# Reading the edits to a SecA minibinder

The target is Vibrio preprotein translocase subunit SecA, possibly a single domain of it: MSYQLLDIAGLPASESVLFIEGAMLAANMTCHPLPPETWHPLLFGSLDDHAEKLILTHYQSQYDVLAQPEHAFYAMFAQFSTEEIADFAEGFMTVWPLIEAGWLEASVSDGTHRMLQGLLTTWMLVIDEEQTHQQMRQAGLTELPSYDEMVPNLPWMIQEVFASADAVLTGGQGNRLNPYKTVSRNDPCPCGSGKKFKHCCLN

The starting design is a 75-residue minibinder: SIWLILKVILLFFIKDEEQAEKTLERVLKEAKEEGKTDYVIRILERLAEKEVKSGGNPSAEIILRRLREYKERNR

The two are predicted to dock like this:
Amino acid sequence: MSYQLLDIAGLPASESVLFIEGAMLAANMTCHPLPPETWHPLLFGSLDDHAEKLILTHYQSQYDVLAQPEHAFYAMFAQFSTEEIADFAEGFMTVWPLIEAGWLEASVSDGTHRMLQGLLTTWMLVIDEEQTHQQMRQAGLTELPSYDEMVPNLPWMIQEVFASADAVLTGGQGNRLNPYKTVSRNDPCPCGSGKKFKHCCLN
Amino acid sequence: SIWLILKVILLFFIKDEEQAEKTLERVLKEAKEEGKTDYVIRILERLAEKEVKSGGNPSAEIILRRLREYKERNR
């Protein structure tokens, strides 16, 4: 099955689906554990259990597609209109303050640090190129990247930043949504079988 | 606002001391108007410390010094 945007029909969405997709991307780029209840109130009203399950299932699906060699996320992203990319970027920037401190504490390469700054700057170009350029000129910058120059780089920037965040969060083990990653081999299995983890779900 | 985030990022691209100080004062004023002074100061300190560790960014040391001065004036 190809990757698709969340179907927000019947959900108490307070933002567009593209805004939600971008917000979830920022949440999936966390370097620290980020409980979903910290970010989903920015995007939705009151959630019943069914709605919450749908939202969290999509959040996991986005992580899974970004973590796999197949990049169906980028095929979908390439079809976004200018307005859709702007909504996406606004969603991303809305969640960014929740993950920013984790990135600052993380031990990442200088290259990753620069890529992240480039990604954030590109979101601002996408949201409002003229205002972004005005801020750059006020800062004394003379070579001003354009929307058209930077947007084609978004898939690569997203891939690099996501891979770096995932490596930091998981210690290089790859799956932050593994409910068993803190369970010792000799602990009772979280499935409730009564068996040790090593003799049940670890296998 | 998201525009405040951009201004924070751009601070660390500024090479000229006077421009870095002017931009920092604008960022701090805007942060105060939005009620986000503590958040912005924390982020600026962490970014500047990371940039100093990486080397080659003279604005980062200037920013750290001015933030310490700002915090002392506002005790």

The site is mostly helical. Binder helix 1 lies against target Met93, Trp96, Leu120 and Met124 and extends toward Ala139 and Leu141. Binder helix 3 meets target Leu104 and its polar neighbours Glu100, Glu105 and His113. Below, residues numbered 90 or higher are the target's, and the rest are the binder's.

Structures and outcomes alike are computed, not measured. Each variant is compared with the working design, the best so far.

## 1. I43V

What follows from I43V, in helix 3?

Prediction: The variant ranks better and becomes the working design. Valine keeps isoleucine's contacts with target Glu100 and Leu104, while binder Lys50 gains a hydrogen bond to the Leu104 backbone. The smaller side chain may let the helix settle closer.

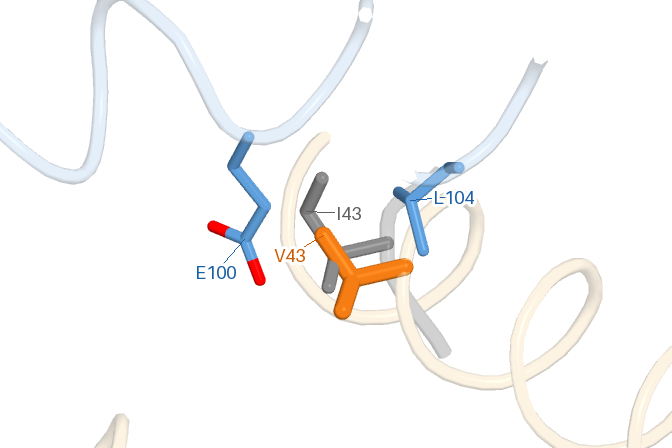
I43V beside target Glu100 and Leu104, with the old side chain gray, the new one orange and target residues blue. The close-ups each come from a single predicted structure, whose polar contacts are dashed; a bond that most other predictions lack is treated as absent in the text.

## 2. W3Y

How does W3Y fare in helix 1?

Prediction: Predicted affinity is far lower. Trp3 rests against target Met124, Asp128, Gln131 and Thr132, whereas the tyrosine variant cannot be placed reliably. A single ring may be too small to span this patch.

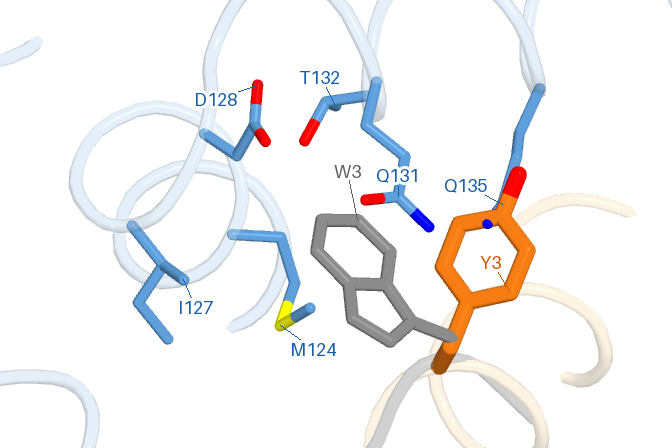
W3Y laid onto the earlier pose, near target Met124, Asp128 and Gln131.

## 3. I2F and L10I

What happens when helix 1 takes I2F and L10I?

Prediction: Predicted affinity increases, and both edits are kept. Phe2 retains target Met93 and Met124 and also reaches Glu90, Thr94 and Ile127. Ile10, like leucine, meets Gln135 and Met136, and binder Tyr39 now leans on Glu100. Broader packing may help, but neither edit is isolated.

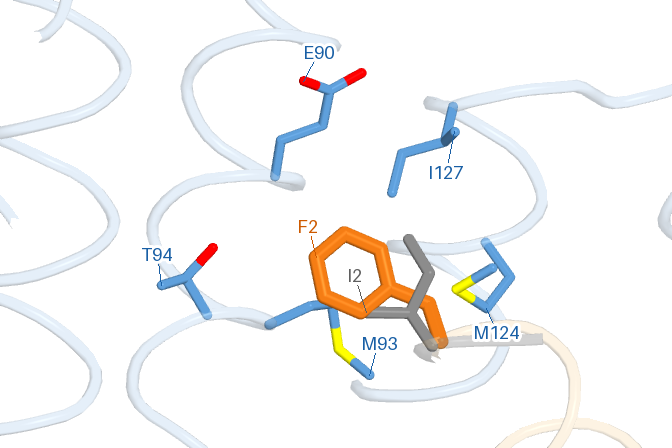
I2F among target Glu90, Met93, Thr94, Met124 and Ile127.

## 4. W3T and T23Y

How does W3T combine with T23Y, in helix 2?

Prediction: The pair ranks far worse, with no dependable binding position. Thr23 only grazed target Gln138 and Ala139, so losing the broad Trp3 ring is the likelier cause.

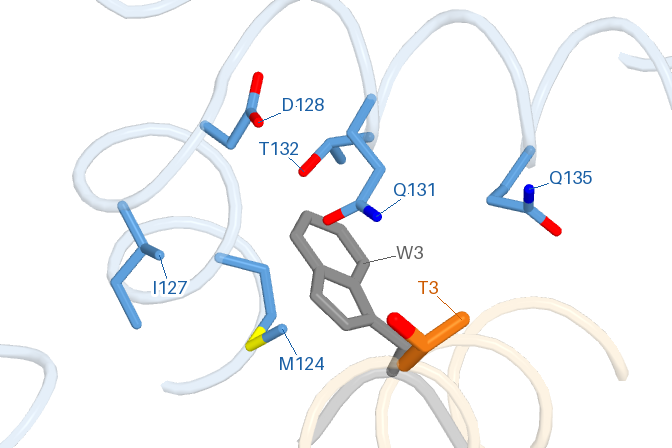
W3T near target Met124, Asp128, Gln131 and Thr132.

## 5. F2L and W3Q

What do the neighbouring edits F2L and W3Q do?

Prediction: Predicted affinity decreases sharply, and the binder's placement becomes uncertain. Both aromatic rings that covered target Met124 are gone, though their separate effects cannot be told apart.

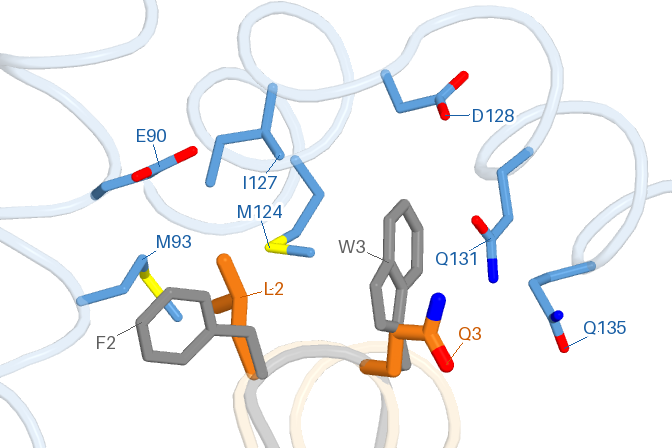
F2L and W3Q overlaid on the earlier pose, by target Met93, Met124 and Gln131.

## 6. F2R

How does F2R, which adds a positive charge, compare?

Prediction: It ranks worse. Arg2 forms a salt bridge with target Glu90 and keeps Met93 and Met124, but loses Thr94 and Ile127. The bridge probably does not repay the cost of placing a charge beside methionines.

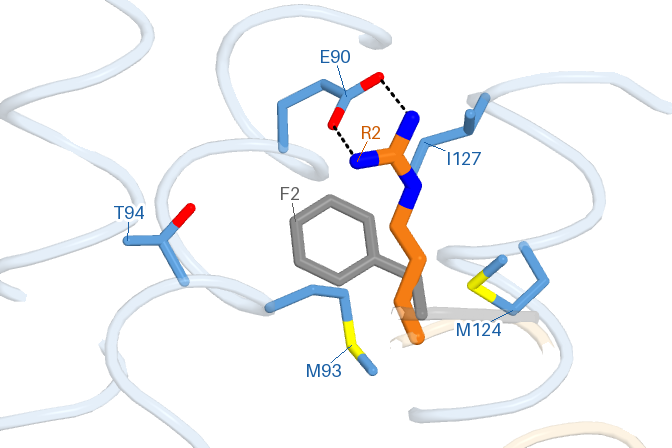
F2R with target Glu90, Met93 and Met124.

## 7. W3Q and Q19K

What results from W3Q with Q19K, in helix 2?

Prediction: Predicted affinity is much lower, and no trustworthy complex emerges. Gln19 had hydrogen-bonded to the target Gln138 backbone and touched Ala139 and Gly140. Either edit could matter, but the result echoes the other Trp3 replacements.

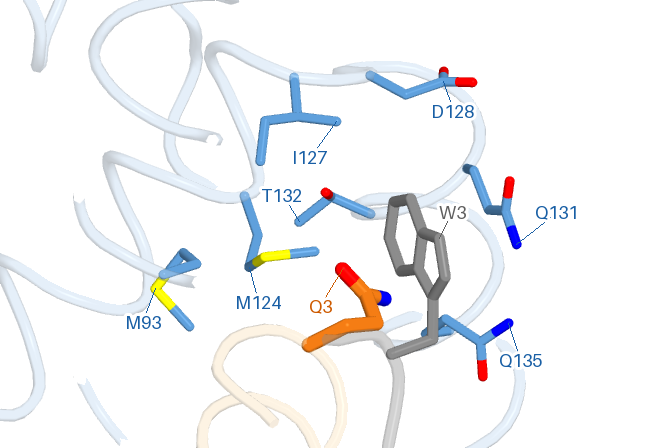
W3Q superimposed on the earlier pose, near target Met124, Asp128 and Thr132.

## 8. K7N and K50I

How do K7N in helix 1 and K50I in helix 3 fare?

Prediction: They rank far worse, leaving the binding geometry unresolved. Lys7 lay against target Gln135. Lys50 touched Leu104 and His113 and hydrogen-bonded to the backbone of Leu104 and Ala106. Isoleucine's side chain cannot make those bonds, which may contribute.

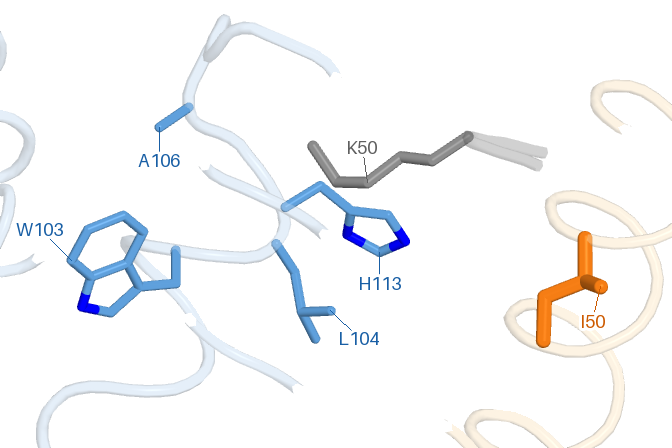
K50I laid onto the earlier pose, beside target Leu104, Ala106 and His113.

## 9. I14V and T23Y

What does the loop edit I14V do alongside T23Y?

Prediction: Predicted affinity is higher, and both edits carry forward. Tyr23 packs against target Gln138 and Ala139, which threonine only brushed, while Val14 eases off Ala139. Binder Lys7 gains a hydrogen bond to Gln135, although Leu6 and Gln19 lose contacts. Neither edit can take sole credit.

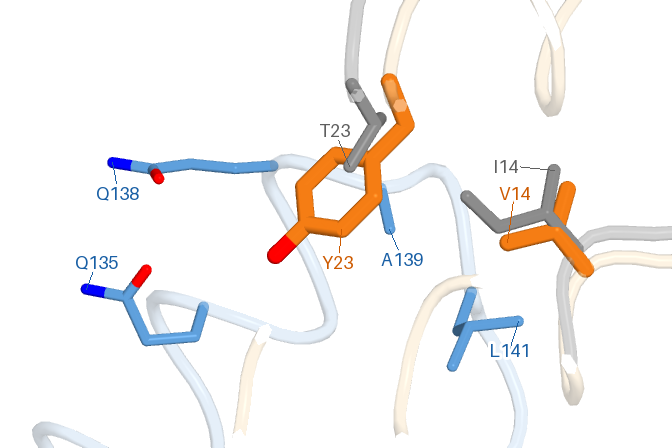
T23Y and I14V with target Gln135, Gln138, Ala139 and Leu141.

## 10. Y23F

What happens when Y23F removes the hydroxyl?

Prediction: The ranking is about the same, so Tyr23 stays. Phenylalanine also covers target Gln138 and Ala139, suggesting that the hydroxyl adds little.

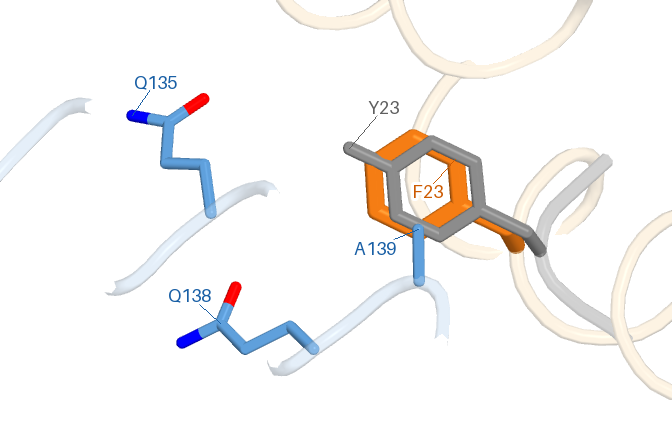
Y23F beside target Gln138 and Ala139.

## 11. I10L

How does the reversal I10L compare?

Prediction: Predicted affinity is essentially unchanged, and Ile10 remains. Both isomers meet target Gln135 and Met136, so their branching seems unimportant here.

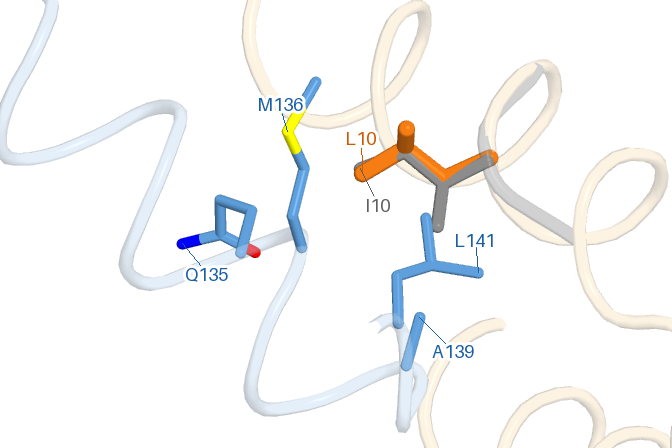
I10L near target Gln135 and Met136.

## 12. Y23Q

What follows when Y23Q trades the ring for an amide?

Prediction: The variant ranks about level and is not adopted. Gln23 keeps target Ala139 but loses Gln138, so a ring appears optional.

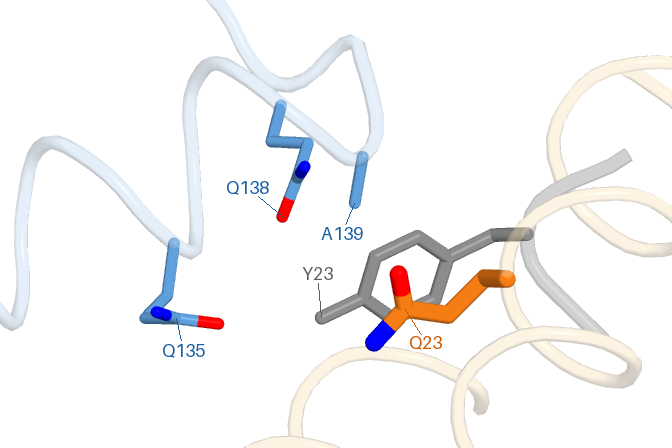
Y23Q with target Gln135, Gln138 and Ala139.

## 13. V14G and R46K

How does V14G pair with R46K, in helix 3?

Prediction: Predicted affinity holds roughly steady, and neither edit is kept. Lys46 preserves arginine's packing against target Leu104 and its salt bridge with Glu105. Val14 had little contact for glycine to lose.

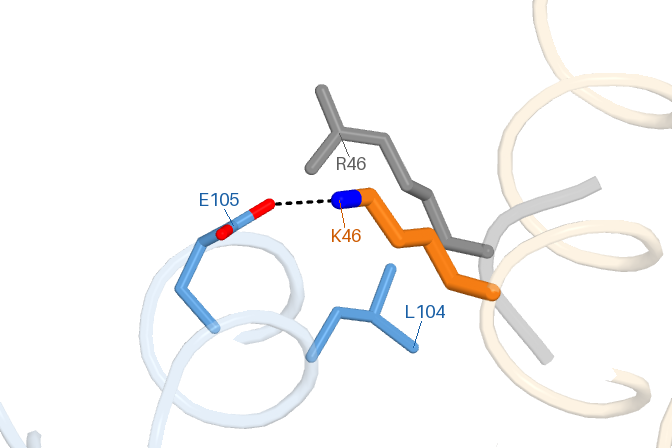
R46K beside target Leu104 and Glu105.

## 14. R46H and E51I

What do R46H and E51I do in helix 3?

Prediction: Predicted affinity decreases greatly. His46 still touches target Leu104 and bonds to its backbone, but loses the Glu105 salt bridge. Ile51 makes no lasting contact, where glutamate had a hydrogen bond to His113 and a salt bridge with Arg114. Binder Lys50 also loses packing. Lost charge pairing is a plausible cause.

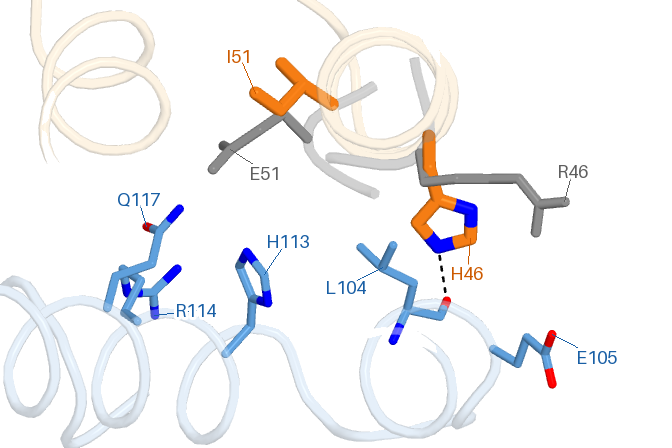
R46H and E51I with target Leu104, Glu105, His113 and Arg114.

## 15. F2V and F12R

How does helix 1 respond to F2V and F12R?

Prediction: This variant ranks far worse. Val2 keeps target Met93 and Met124 but loses Thr94 and Ile127. Arg12 hydrogen-bonds to Gln117, which phenylalanine scarcely reached. Reduced packing, the added charge or both may be responsible.

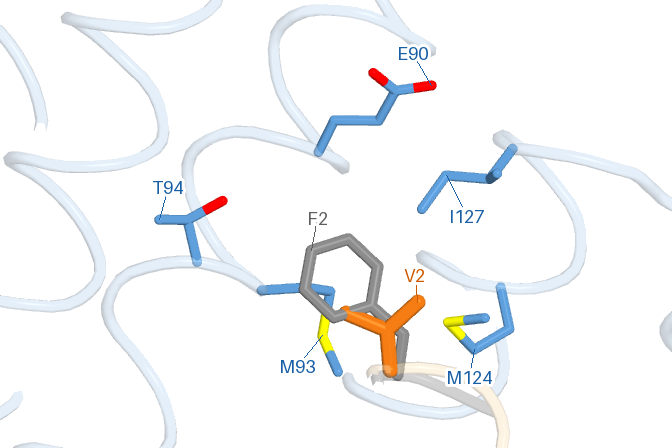
F2V among target Met93, Thr94, Met124 and Ile127.

## 16. F2I and F12L

What about F2I and F12L at the same positions?

Prediction: Predicted affinity is similar, and the working design stands. Ile2 touches the same methionines as valine did, and Leu12 only skims target Gln117. The contacts do not explain the gap from variant 15, though isoleucine's extra bulk or an uncharged position 12 might.

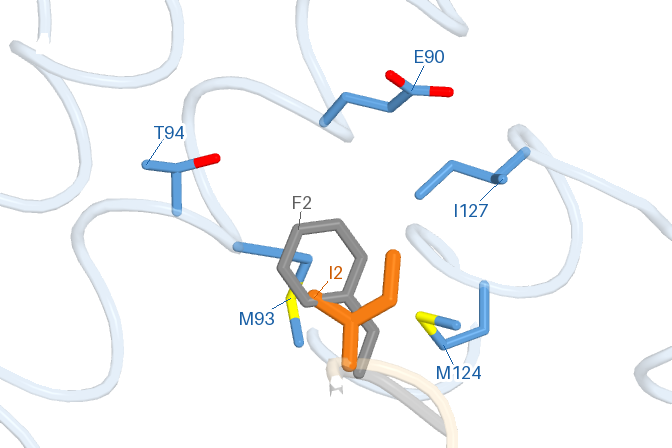
F2I near target Met93, Met124 and Ile127.

## 17. K50W

What is the effect of K50W?

Prediction: Predicted affinity is lower. Trp50 lies against target Asp110, His113 and Arg114 and hydrogen-bonds to Asp110, but gives up lysine's bonds to the Leu104 and Ala106 backbone. Those bonds seem worth more than the new packing.

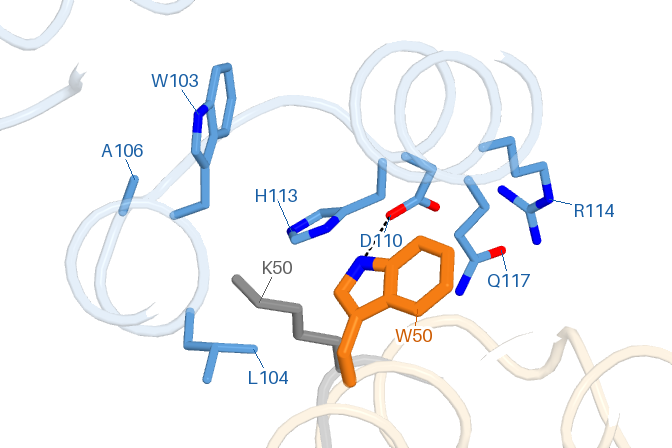
K50W with target Leu104, Ala106, Asp110, His113 and Arg114.

## 18. V14M and Y23T

How do V14M and Y23T fare together?

Prediction: They rank far worse. Met14 gains packing against target Ala139, while Thr23 loses Gln138 and hardly reaches Ala139. These modest shifts do not fully explain so large a drop.

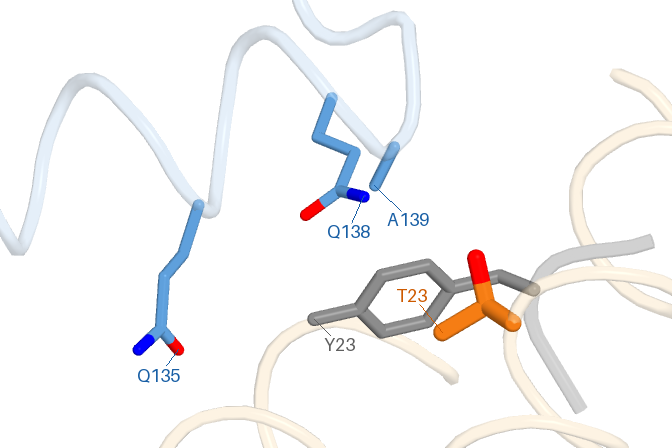
Y23T beside target Gln135, Gln138 and Ala139.

## The resulting design

Variant 9 is the overall best, carrying I2F, L10I, I14V, T23Y and I43V. Its predicted affinity is far higher than the starting design's, and its interface is modelled with confidence.

Final sequence: SFWLILKVIILFFVKDEEQAEKYLERVLKEAKEEGKTDYVIRVLERLAEKEVKSGGNPSAEIILRRLREYKERNR

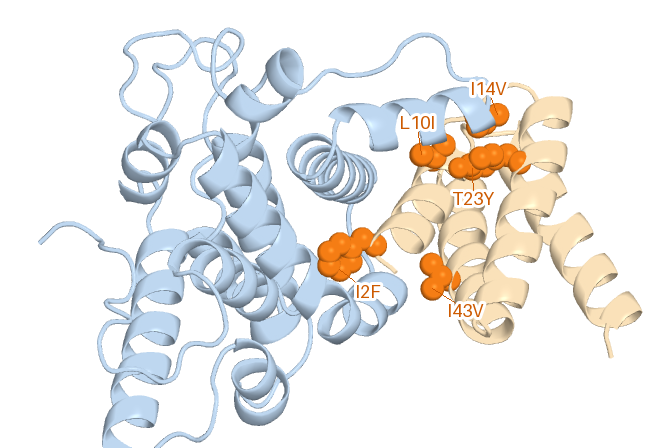
The final complex, with the target pale blue, the binder pale orange and side chains that differ from the start as orange spheres.

## What this target wants

On binder helix 1, the predictions favor tryptophan at position 3, against target Met124 through Thr132; every variant replacing it ranks far worse. Position 2 suits a sizeable hydrophobic residue, phenylalanine or isoleucine, beside Met93 and Met124. Position 10 accepts leucine or isoleucine. On helix 2, tyrosine, phenylalanine and glutamine serve similarly at position 23.

On helix 3, they favor a compact valine at 43 and lysine at 50 to bond with the target backbone. Complementary charges also appear useful: arginine or lysine at 46 facing Glu105, and glutamate at 51 facing His113 and Arg114.

They argue against arginine at 2 and tryptophan at 50, despite the new contacts each makes. The pairs K7N with K50I, R46H with E51I, F2V with F12R, and V14M with Y23T are also disfavored, though each edit's share remains unresolved.